# A nanobody against a Brevibacillus DUF4183 domain-containing protein

We begin with a nanobody that rests all three CDR loops and a little of its framework against our target, a DUF4183 domain-containing protein from Brevibacillus.

The starting design: QVQLVETGGGLVQPGGSLRLSCTASGFTKPPLNMYWVRQAPGKGLEWLSGIYGRDDYISYARSVKGRFTISRDNAKNTLYLQMNSLQPDDTAVYFCVKDGDGDDFWGSYDYWGQGTQVTVSS

The target: MNNRVRHYVVTRDINPKNQAGCSPLALMGPLGCPLIFPRQPSAPQSPTLLRGETFQYTAIADGVRNVYTSGDAVPQFSTSGILDPGTFTFASLFINGILQPPHSYVIQPGTLILSDVPVQGAPIIIQFVRIISQ

In silico complex, binder last:
Amino acid sequence: MNNRVRHYVVTRDINPKNQAGCSPLALMGPLGCPLIFPRQPSAPQSPTLLRGETFQYTAIADGVRNVYTSGDAVPQFSTSGILDPGTFTFASLFINGILQPPHSYVIQPGTLILSDVPVQGAPIIIQFVRIISQ
Amino acid sequence: QVQLVETGGGLVQPGGSLRLSCTASGFTKPPLNMYWVRQAPGKGLEWLSGIYGRDDYISYARSVKGRFTISRDNAKNTLYLQMNSLQPDDTAVYFCVKDGDGDDFWGSYDYWGQGTQVTVSS
């Protein structure tokens, strides 16, 4: 759900033809001058950036299993194991460099379950994203 | 202090059945991921089947699907492998393995049993 807040300022056009003889220096309008107090438009509020943390799990497919665990991580190319779904906002899975649709896999704490067996040697990469509100 | 002990191996004729057991002890947390691996003479390790996660998701290697059944009894900390329709190519040492994964620790050691010999011969 995108909860952007939009600010709209509605201003009325003031007819300039009929403002002769109305002096802003007097701060009191002469008889027949409308006293108009236009609202000063507020500047549009910029969207608030949220902080993001990313984590990477990398394993190499053996061509046999369709289930991979945190123990299968290649430490040199990983910054985490397979995180608990309650600890990240979303994740992306890449197999052999190809982004996988979410319905083709399941992430559980420490466990990745695939619908198919990846080809031997294919890199299995999960990027986890944790969005932190301030 | 952590120990995995396999039992139930032995000699069986082709077409026969065996049930392997693996009892886990000394773990401070219930095992989450456990699996069976075998090594035939002169060959590398072959993953056969595992039970994964709190929902006990089960997966099988294609070579044993339909013939082998994995199960576990969490009250006894025991993993089972029921092996049916055994053939000479199933001759191997069978190992029980427990994944050592933690939430923030990855690439950790797996724990292995000593293995149990299964021989399929007429």
């Amino acid at each position: 759900m995108n909860n952007r807040v939009r600010h709209y300022v509605v201003t009325r056009d003031i007819n300039p033809k009929n403002q002769a003889g109305c002096s802003p220096l007097a701060l009191m309008g002469p008889l027949g001058c409308p006293l108009i107090f236009p609202r000063q438009p507020s500047a549009p509020q910029s969207p608030t950036l949220l902080r993001g943390e990313t984590f990477q799990y990398t394993a190499i497919a053996d061509g046999v299993r369709n289930v991979y665990t945190s123990g299968d991580a290649v430490p040199q190319f990983s910054t985490s194991g397979i995180l608990d779904p309650g600890t990240f906002t979303f994740a992306s899975l890449f197999i052999n460099g190809i982004l996988q649709p979410p319905h083709s896999y399941v992430i559980q704490p420490g466990t990745l379950i695939l619908s198919d067996v990846p080809v031997q040697g294919a890199p299995i990469i999960i990027q986890f994203v944790r969005i932190i509100s301030q | 202090q952590v120990q995995l002990v396999e039992t139930g191996g032995g000699l069986v004729q082709p077409g026969g059945s065996l049930r392997l057991s693996c009892t886990a002890s000394g773990f401070t947390k219930p095992p989450l991921n456990m699996y069976w691996v075998r090594q035939a003479p002169g060959k590398g390790l072959e993953w056969l089947s595992g039970i994964y996660g709190r929902d006990d998701y089960i997966s099988y290697a294609r070579s044993v699907k339909g013939r082998f059944t994995i199960s576990r009894d969490n009250a006894k900390n025991t993993l089972y492998l029921q092996m049916n329709s055994l053939q000479p190519d199933d001759t191997a040492v069978y190992f029980c393995v427990k994944d050592g994964d933690g939430d923030d620790f990855w690439g950790s050691y797996d724990y292995w049993g000593q293995g149990t010999q299964v021989t399929v011969s007429s």

Every structure and binding effect here comes from computational prediction, with nothing measured at the bench. Residues are numbered sequentially along each chain, without an antibody scheme.

In CDR1, Asn33 touches target Thr69 and hydrogen-bonds to target Thr111. In CDR2, Tyr52 and Tyr57 cover the target's strand residues Val67, Thr69 and Ile113. Binder Tyr57 and Ser59 hydrogen-bond to target Asn66, and binder Asp55 to target Gln108. Framework Trp47 leans on target Val64 and Arg65. In CDR3, Asp99 bonds to target Thr69, Gly107 makes a backbone bond with target Ser70, and Trp106 lies along a target loop.

1. Our first mutant is p.Gly53Asn/p.Asp101Leu/p.Trp106Tyr. Gly53 in CDR2 grazes target Gln108 and Thr111, Asp101 in CDR3 has no stable partner, and Trp106 touches target Ser70, Ala73, Pro75 and Ser78 through Gly81. With these mutations, predicted association deteriorates sharply, and the binder cannot be placed reliably. A smaller ring may cover the loop poorly, but we cannot separate the three changes.

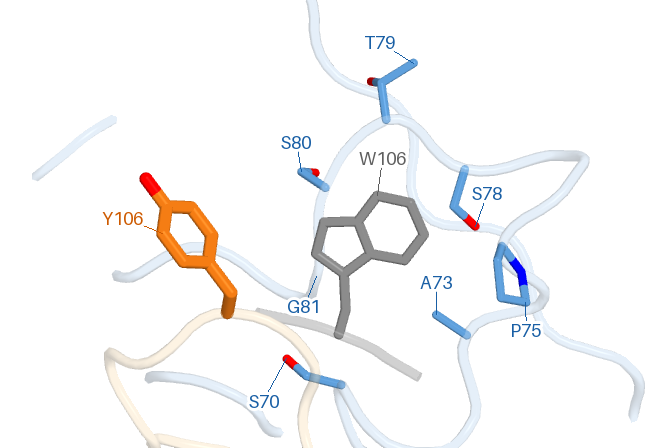
Here p.Trp106Tyr is overlaid on the earlier pose, with the old side chain gray, the new one orange and target residues, including Ala73, Pro75 and Thr79, blue. In every panel, a dashed line is a polar contact in that particular model; some don't hold up in repeat predictions, and the text doesn't count them.

2. Next, p.Asp55Gly removes the CDR2 side chain that hydrogen-bonds to target Gln108. The computed call: worse. Glycine makes no lasting contact, and binder Asn33 stops resting on target Thr69; either loss could contribute. The start remains our working design.

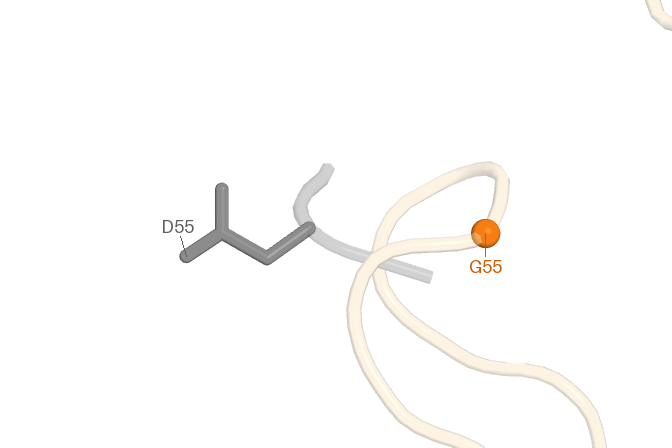
The p.Asp55Gly site, with the old binder overlaid on the new pose and no target residue near enough to draw.

3. With p.Tyr52Trp we enlarge the CDR2 ring lying over target Val67 and Thr69. This form is predicted to perform far worse than the working design. No dependable pose emerges, suggesting that the site cannot accommodate the larger indole.

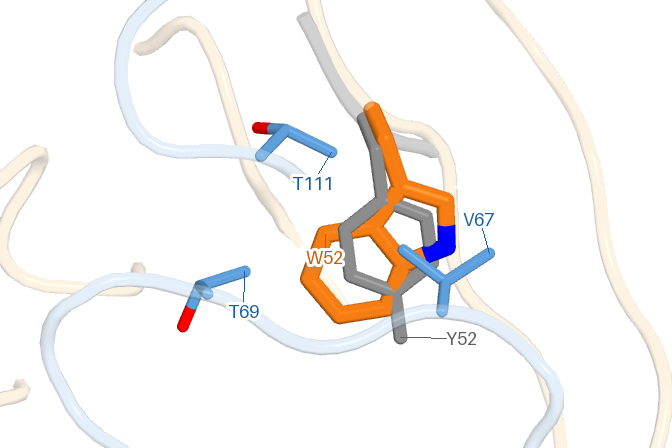
The p.Tyr52Trp mutation beside target Val67, Thr69 and Thr111.

4. Now we look at p.Phe105Tyr/p.Asp110Arg, at two CDR3 positions without regular target contacts. The prediction is enhanced binding, and both mutations enter the working design. Tyr105 meets target Thr79 and Ser80. Arg110 rests against target Gly71 and forms a salt bridge with target Asp72, despite the target's positive Arg65 nearby. Binder Arg54 also engages target Asp84, Gln108 and Pro109, while binder Gly107 loses its backbone bond. Reversing the charge beside an acidic residue plausibly helps, though this pair does not isolate that effect.

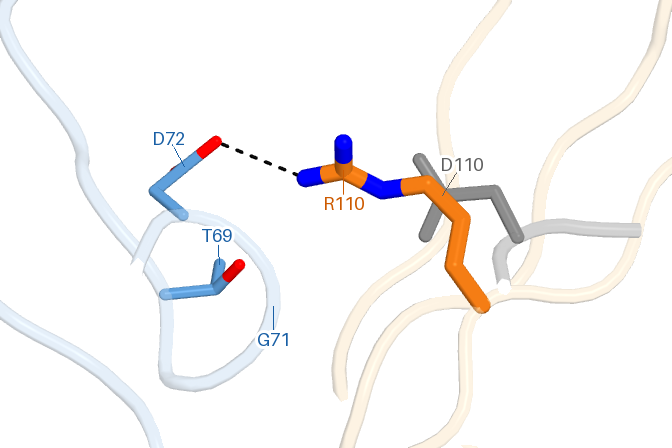
The p.Asp110Arg mutation beside target Thr69, Gly71 and Asp72.

5. Consider p.Asp55Gly/p.Ile58Pro/p.Gly100Leu. In CDR2, Asp55 bonds to target Gln108 and Ile58 has no consistent partner; in CDR3, Gly100 brushes target Gly110. The predicted binding outlook is positive, and we carry all three forward. Leu100 now lies against Ser70 and Gly71 in the target's short helix. Binder Gly55 and Pro58 make no stable contact, and binder Arg54 loses its salt bridge and hydrogen bond. Since p.Asp55Gly alone was unfavorable earlier, leucine's packing may be compensating, although proline could also shape CDR2, and the background has changed.

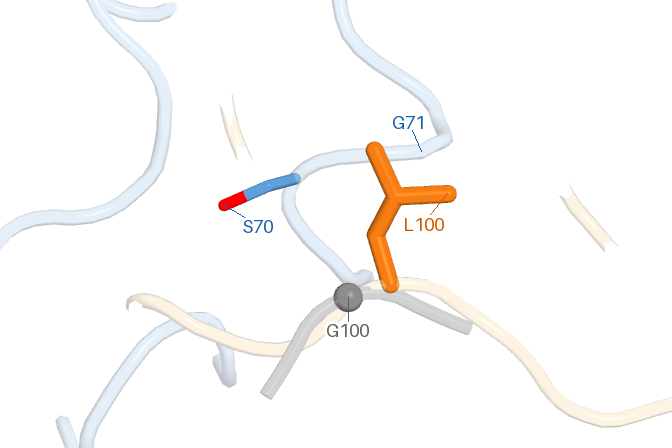
The p.Gly100Leu mutation beside target Ser70 and Gly71.

6. Within CDR3, we try p.Asp99Glu/p.Leu100Ser/p.Tyr105Phe. Asp99 bonds to target Thr69, Leu100 covers target Ser70 and Gly71, and Tyr105 currently touches target Ser70, Ser80 and Gly81. With these mutations, modelled association deteriorates. Glu99 keeps the aspartate's contacts and Phe105 spreads along the target loop, but Ser100 lets go of the helix, and binder Arg110 loses a hydrogen bond to the backbone of target Gly71. A looser hold on the helix is one reasonable explanation.

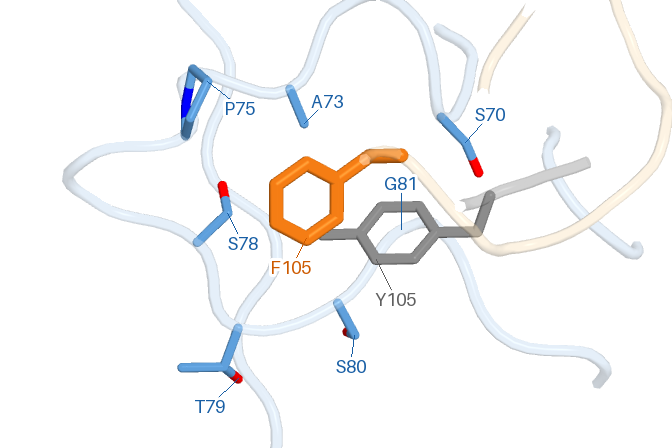
The p.Tyr105Phe mutation with target Ser70, Ala73, Pro75 and Ser78 through Gly81.

7. The mutation p.Tyr109Lys replaces a CDR3 ring that has no persistent target contact. The predicted call: better, so it joins the working design. Lysine finds no partner either. Elsewhere, binder Gly102 gains a backbone hydrogen bond with target Pro109, and binder Trp106 regains target Ala73 and Ser78, while binder Tyr105 leaves target Ser80 and Gly81. The benefit is probably indirect, through the way CDR3 settles.

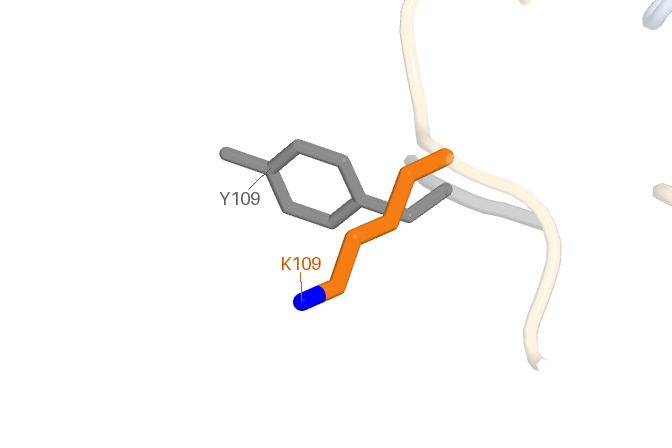
The p.Tyr109Lys site, with no target residue near enough to draw.

8. With p.Asp101Trp, a large ring replaces a CDR3 acid that skims target Pro109 and Gly110. This form is expected to perform far worse than the working design. Trp101 rests on target Gly110, and binder Asn33 and Arg54 recover contacts, but binder Asp99 and Leu100 lose their packing against target Thr69 and Ser70, respectively. The added bulk may unsettle more valuable neighbors.

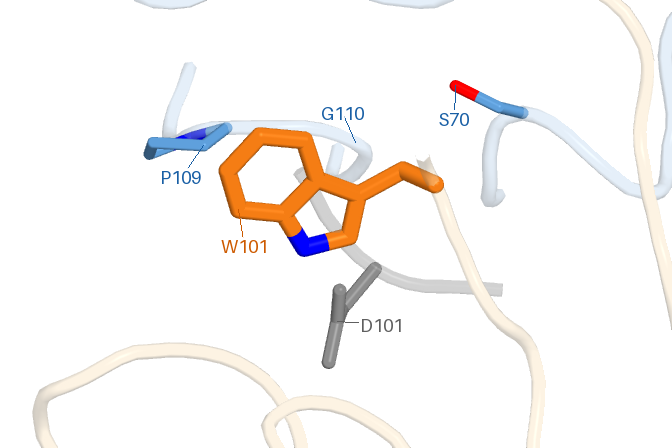
The p.Asp101Trp mutation beside target Ser70, Pro109 and Gly110.

9. We turn to p.Asn33Arg, where the CDR1 asparagine hydrogen-bonds to target Thr111. The prediction is greatly reduced binding. With no trustworthy pose, we can only infer that a long, charged side chain fits badly in place of a compact amide.

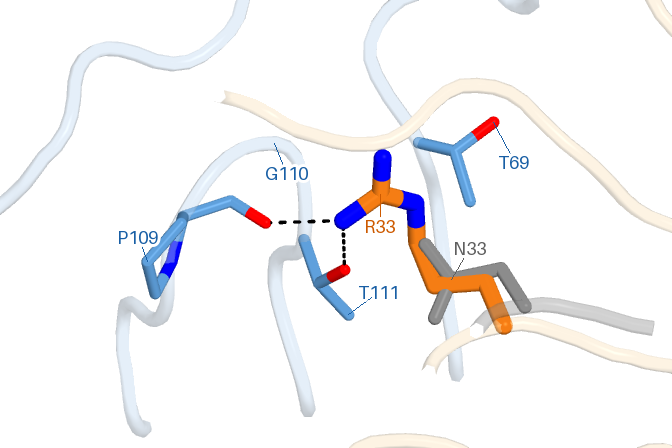
The p.Asn33Arg mutation beside target Thr69, Pro109, Gly110 and Thr111.

10. Back in CDR2, p.Tyr52Arg exchanges the ring covering target Val67 and Thr69 for a flexible cation. The computed binding outlook is strongly negative, and the binder's placement becomes uncertain. Taken with the tryptophan result, this suggests that both the size and the chemistry of tyrosine matter.

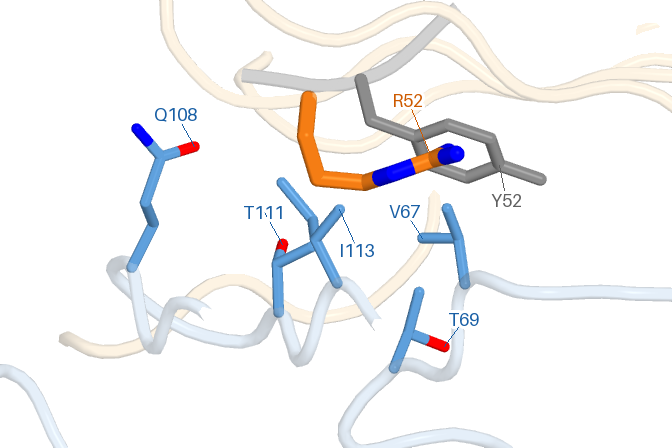
The p.Tyr52Arg mutation among target Val67, Thr69, Gln108, Thr111 and Ile113.

11. In p.Tyr52Arg/p.Arg110Asn, that same exchange over target Val67 and Thr69 accompanies replacement of the CDR3 arginine holding target Gly71 and Asp72. With both, predicted association deteriorates severely. No reliable complex emerges. Because p.Tyr52Arg does this alone, we learn little about the asparagine.

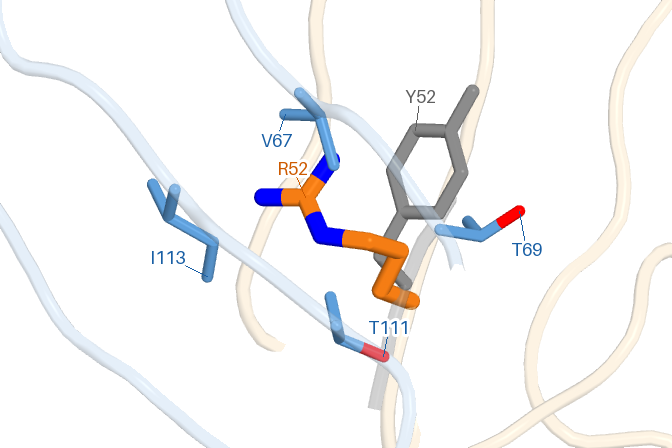
The p.Tyr52Arg mutation overlaid on the earlier pose, beside target Val67, Thr69, Thr111 and Ile113.

12. The pair p.Leu100Thr/p.Arg110Leu alters CDR3 where it faces the helix: Leu100 touches target Ser70 and Gly71, and Arg110 bonds to target Gly71 and Asp72. The modelled call: worse. Thr100 retains only target Ser70, and Leu110 has no stable partner. Reduced packing and the missing salt bridge could both contribute.

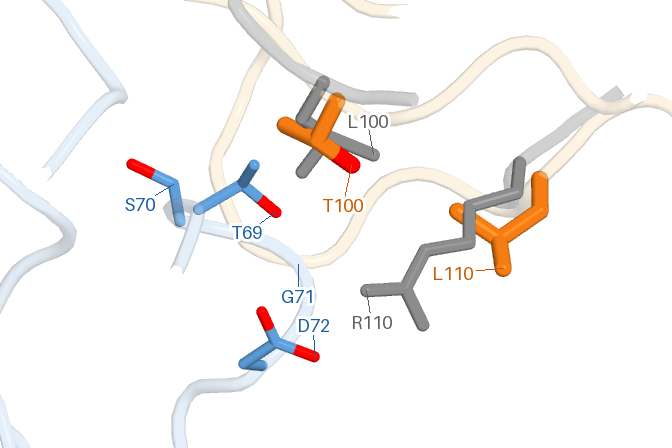
The p.Leu100Thr/p.Arg110Leu pair beside target Thr69 through Asp72.

13. Next comes p.Ser59Glu, at the CDR2 serine that hydrogen-bonds to target Asn66. This form is predicted to perform far worse than the working design. Glutamate keeps that bond and adds packing against target Asn66 and Val67, yet binder Tyr57 loses its own bond to the same asparagine. The longer side chain may disturb that shared arrangement, and partly burying a charge could add to the cost.

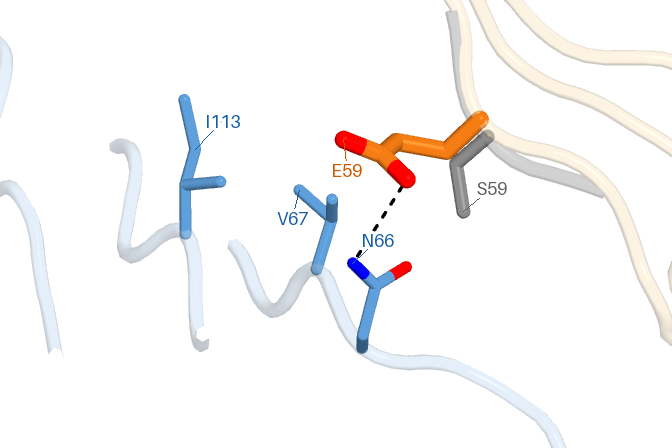
The p.Ser59Glu mutation beside target Asn66, Val67 and Ile113.

14. Now we examine p.Asp99Thr. This CDR3 aspartate touches and hydrogen-bonds to target Thr69, close to the like charge of target Asp72. The prediction is much weaker binding, with no well-defined pose. Any relief of repulsion seems outweighed, perhaps because branched threonine cannot reproduce the bond that both aspartate and glutamate make.

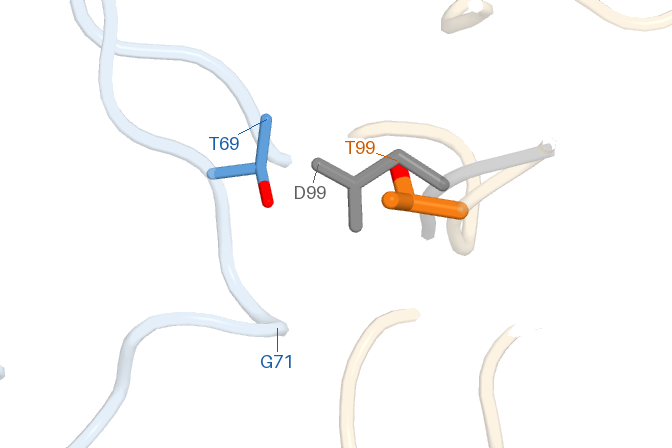
The p.Asp99Thr mutation overlaid on the earlier pose, beside target Thr69 and Gly71.

15. On its own, p.Arg110Ala trims the CDR3 side chain that pairs with target Asp72 and bonds to the backbone of target Gly71. The predicted binding outlook is strongly negative. Alanine keeps neither interaction, although binder Asn33 regains target Thr69. This supports a major role for the arginine; the contacts do not explain why the earlier double mutant with leucine here suffers less.

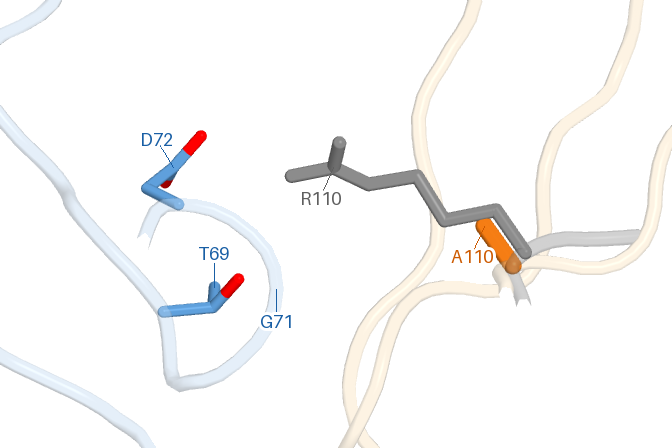
The p.Arg110Ala mutation beside target Thr69, Gly71 and Asp72.

16. Take p.Tyr52His/p.Asp99His/p.Trp106Asn, spanning CDR2 and CDR3. Tyr52 covers target Val67 and Thr69, Asp99 bonds to target Thr69, and Trp106 lies across target Ala73, Pro75 and Ser78 through Gly81. With these mutations, computed association deteriorates steeply, and the binder has no reliable placement. Disturbing strand and loop contacts together is a likely cause, though we cannot apportion it.

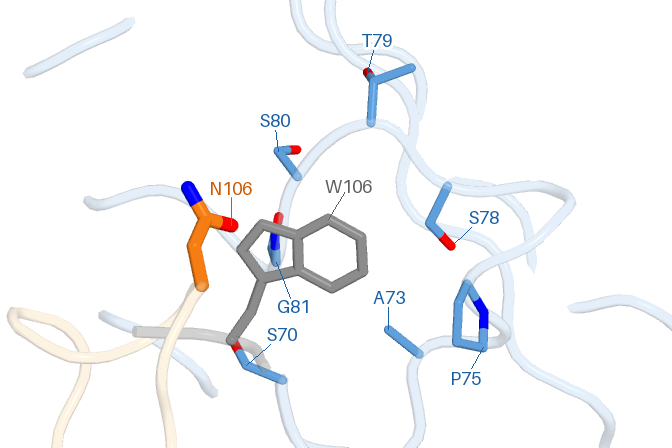
The p.Trp106Asn mutation overlaid on the earlier pose, with target Ser70, Ala73, Pro75 and Ser78 through Gly81.

Our best design is therefore mutant 7, carrying p.Asp55Gly/p.Ile58Pro/p.Gly100Leu/p.Phe105Tyr/p.Tyr109Lys/p.Asp110Arg. It is predicted to bind far better than the start, and its interface is modelled with confidence.

Its sequence: QVQLVETGGGLVQPGGSLRLSCTASGFTKPPLNMYWVRQAPGKGLEWLSGIYGRGDYPSYARSVKGRFTISRDNAKNTLYLQMNSLQPDDTAVYFCVKDLDGDDYWGSKRYWGQGTQVTVSS

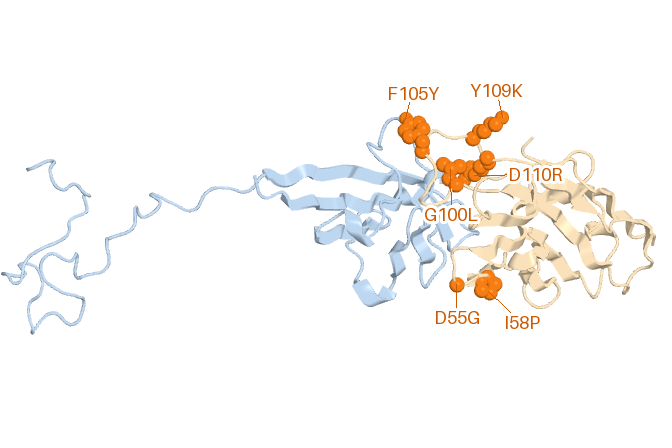
The whole final complex, with the target pale blue, the binder pale orange and side chains that differ from the start as orange spheres.

So what does this target want? Along its strands, the predictions favor keeping binder Tyr52 over target Val67 and Thr69, a compact Asn33 at target Thr111, and the carboxylate of Asp99 at target Thr69. They favor a small Ser59 that shares target Asn66 with binder Tyr57. At the helix, they favor a positive Arg110 reaching target Asp72 and, less certainly, a hydrophobic Leu100 against target Ser70 and Gly71. Binder Trp47 and Trp106 supply broad rings for the target's loops, though neither is tested alone, and binder Lys109 appears to help from outside the interface.

The predictions disfavor tryptophan or arginine at binder position 52, arginine at 33, glutamate at 59, threonine at 99, tryptophan at 101 and loss of the arginine at 110. Above all, they favor adding contacts at the helix while preserving the close fit along the strands.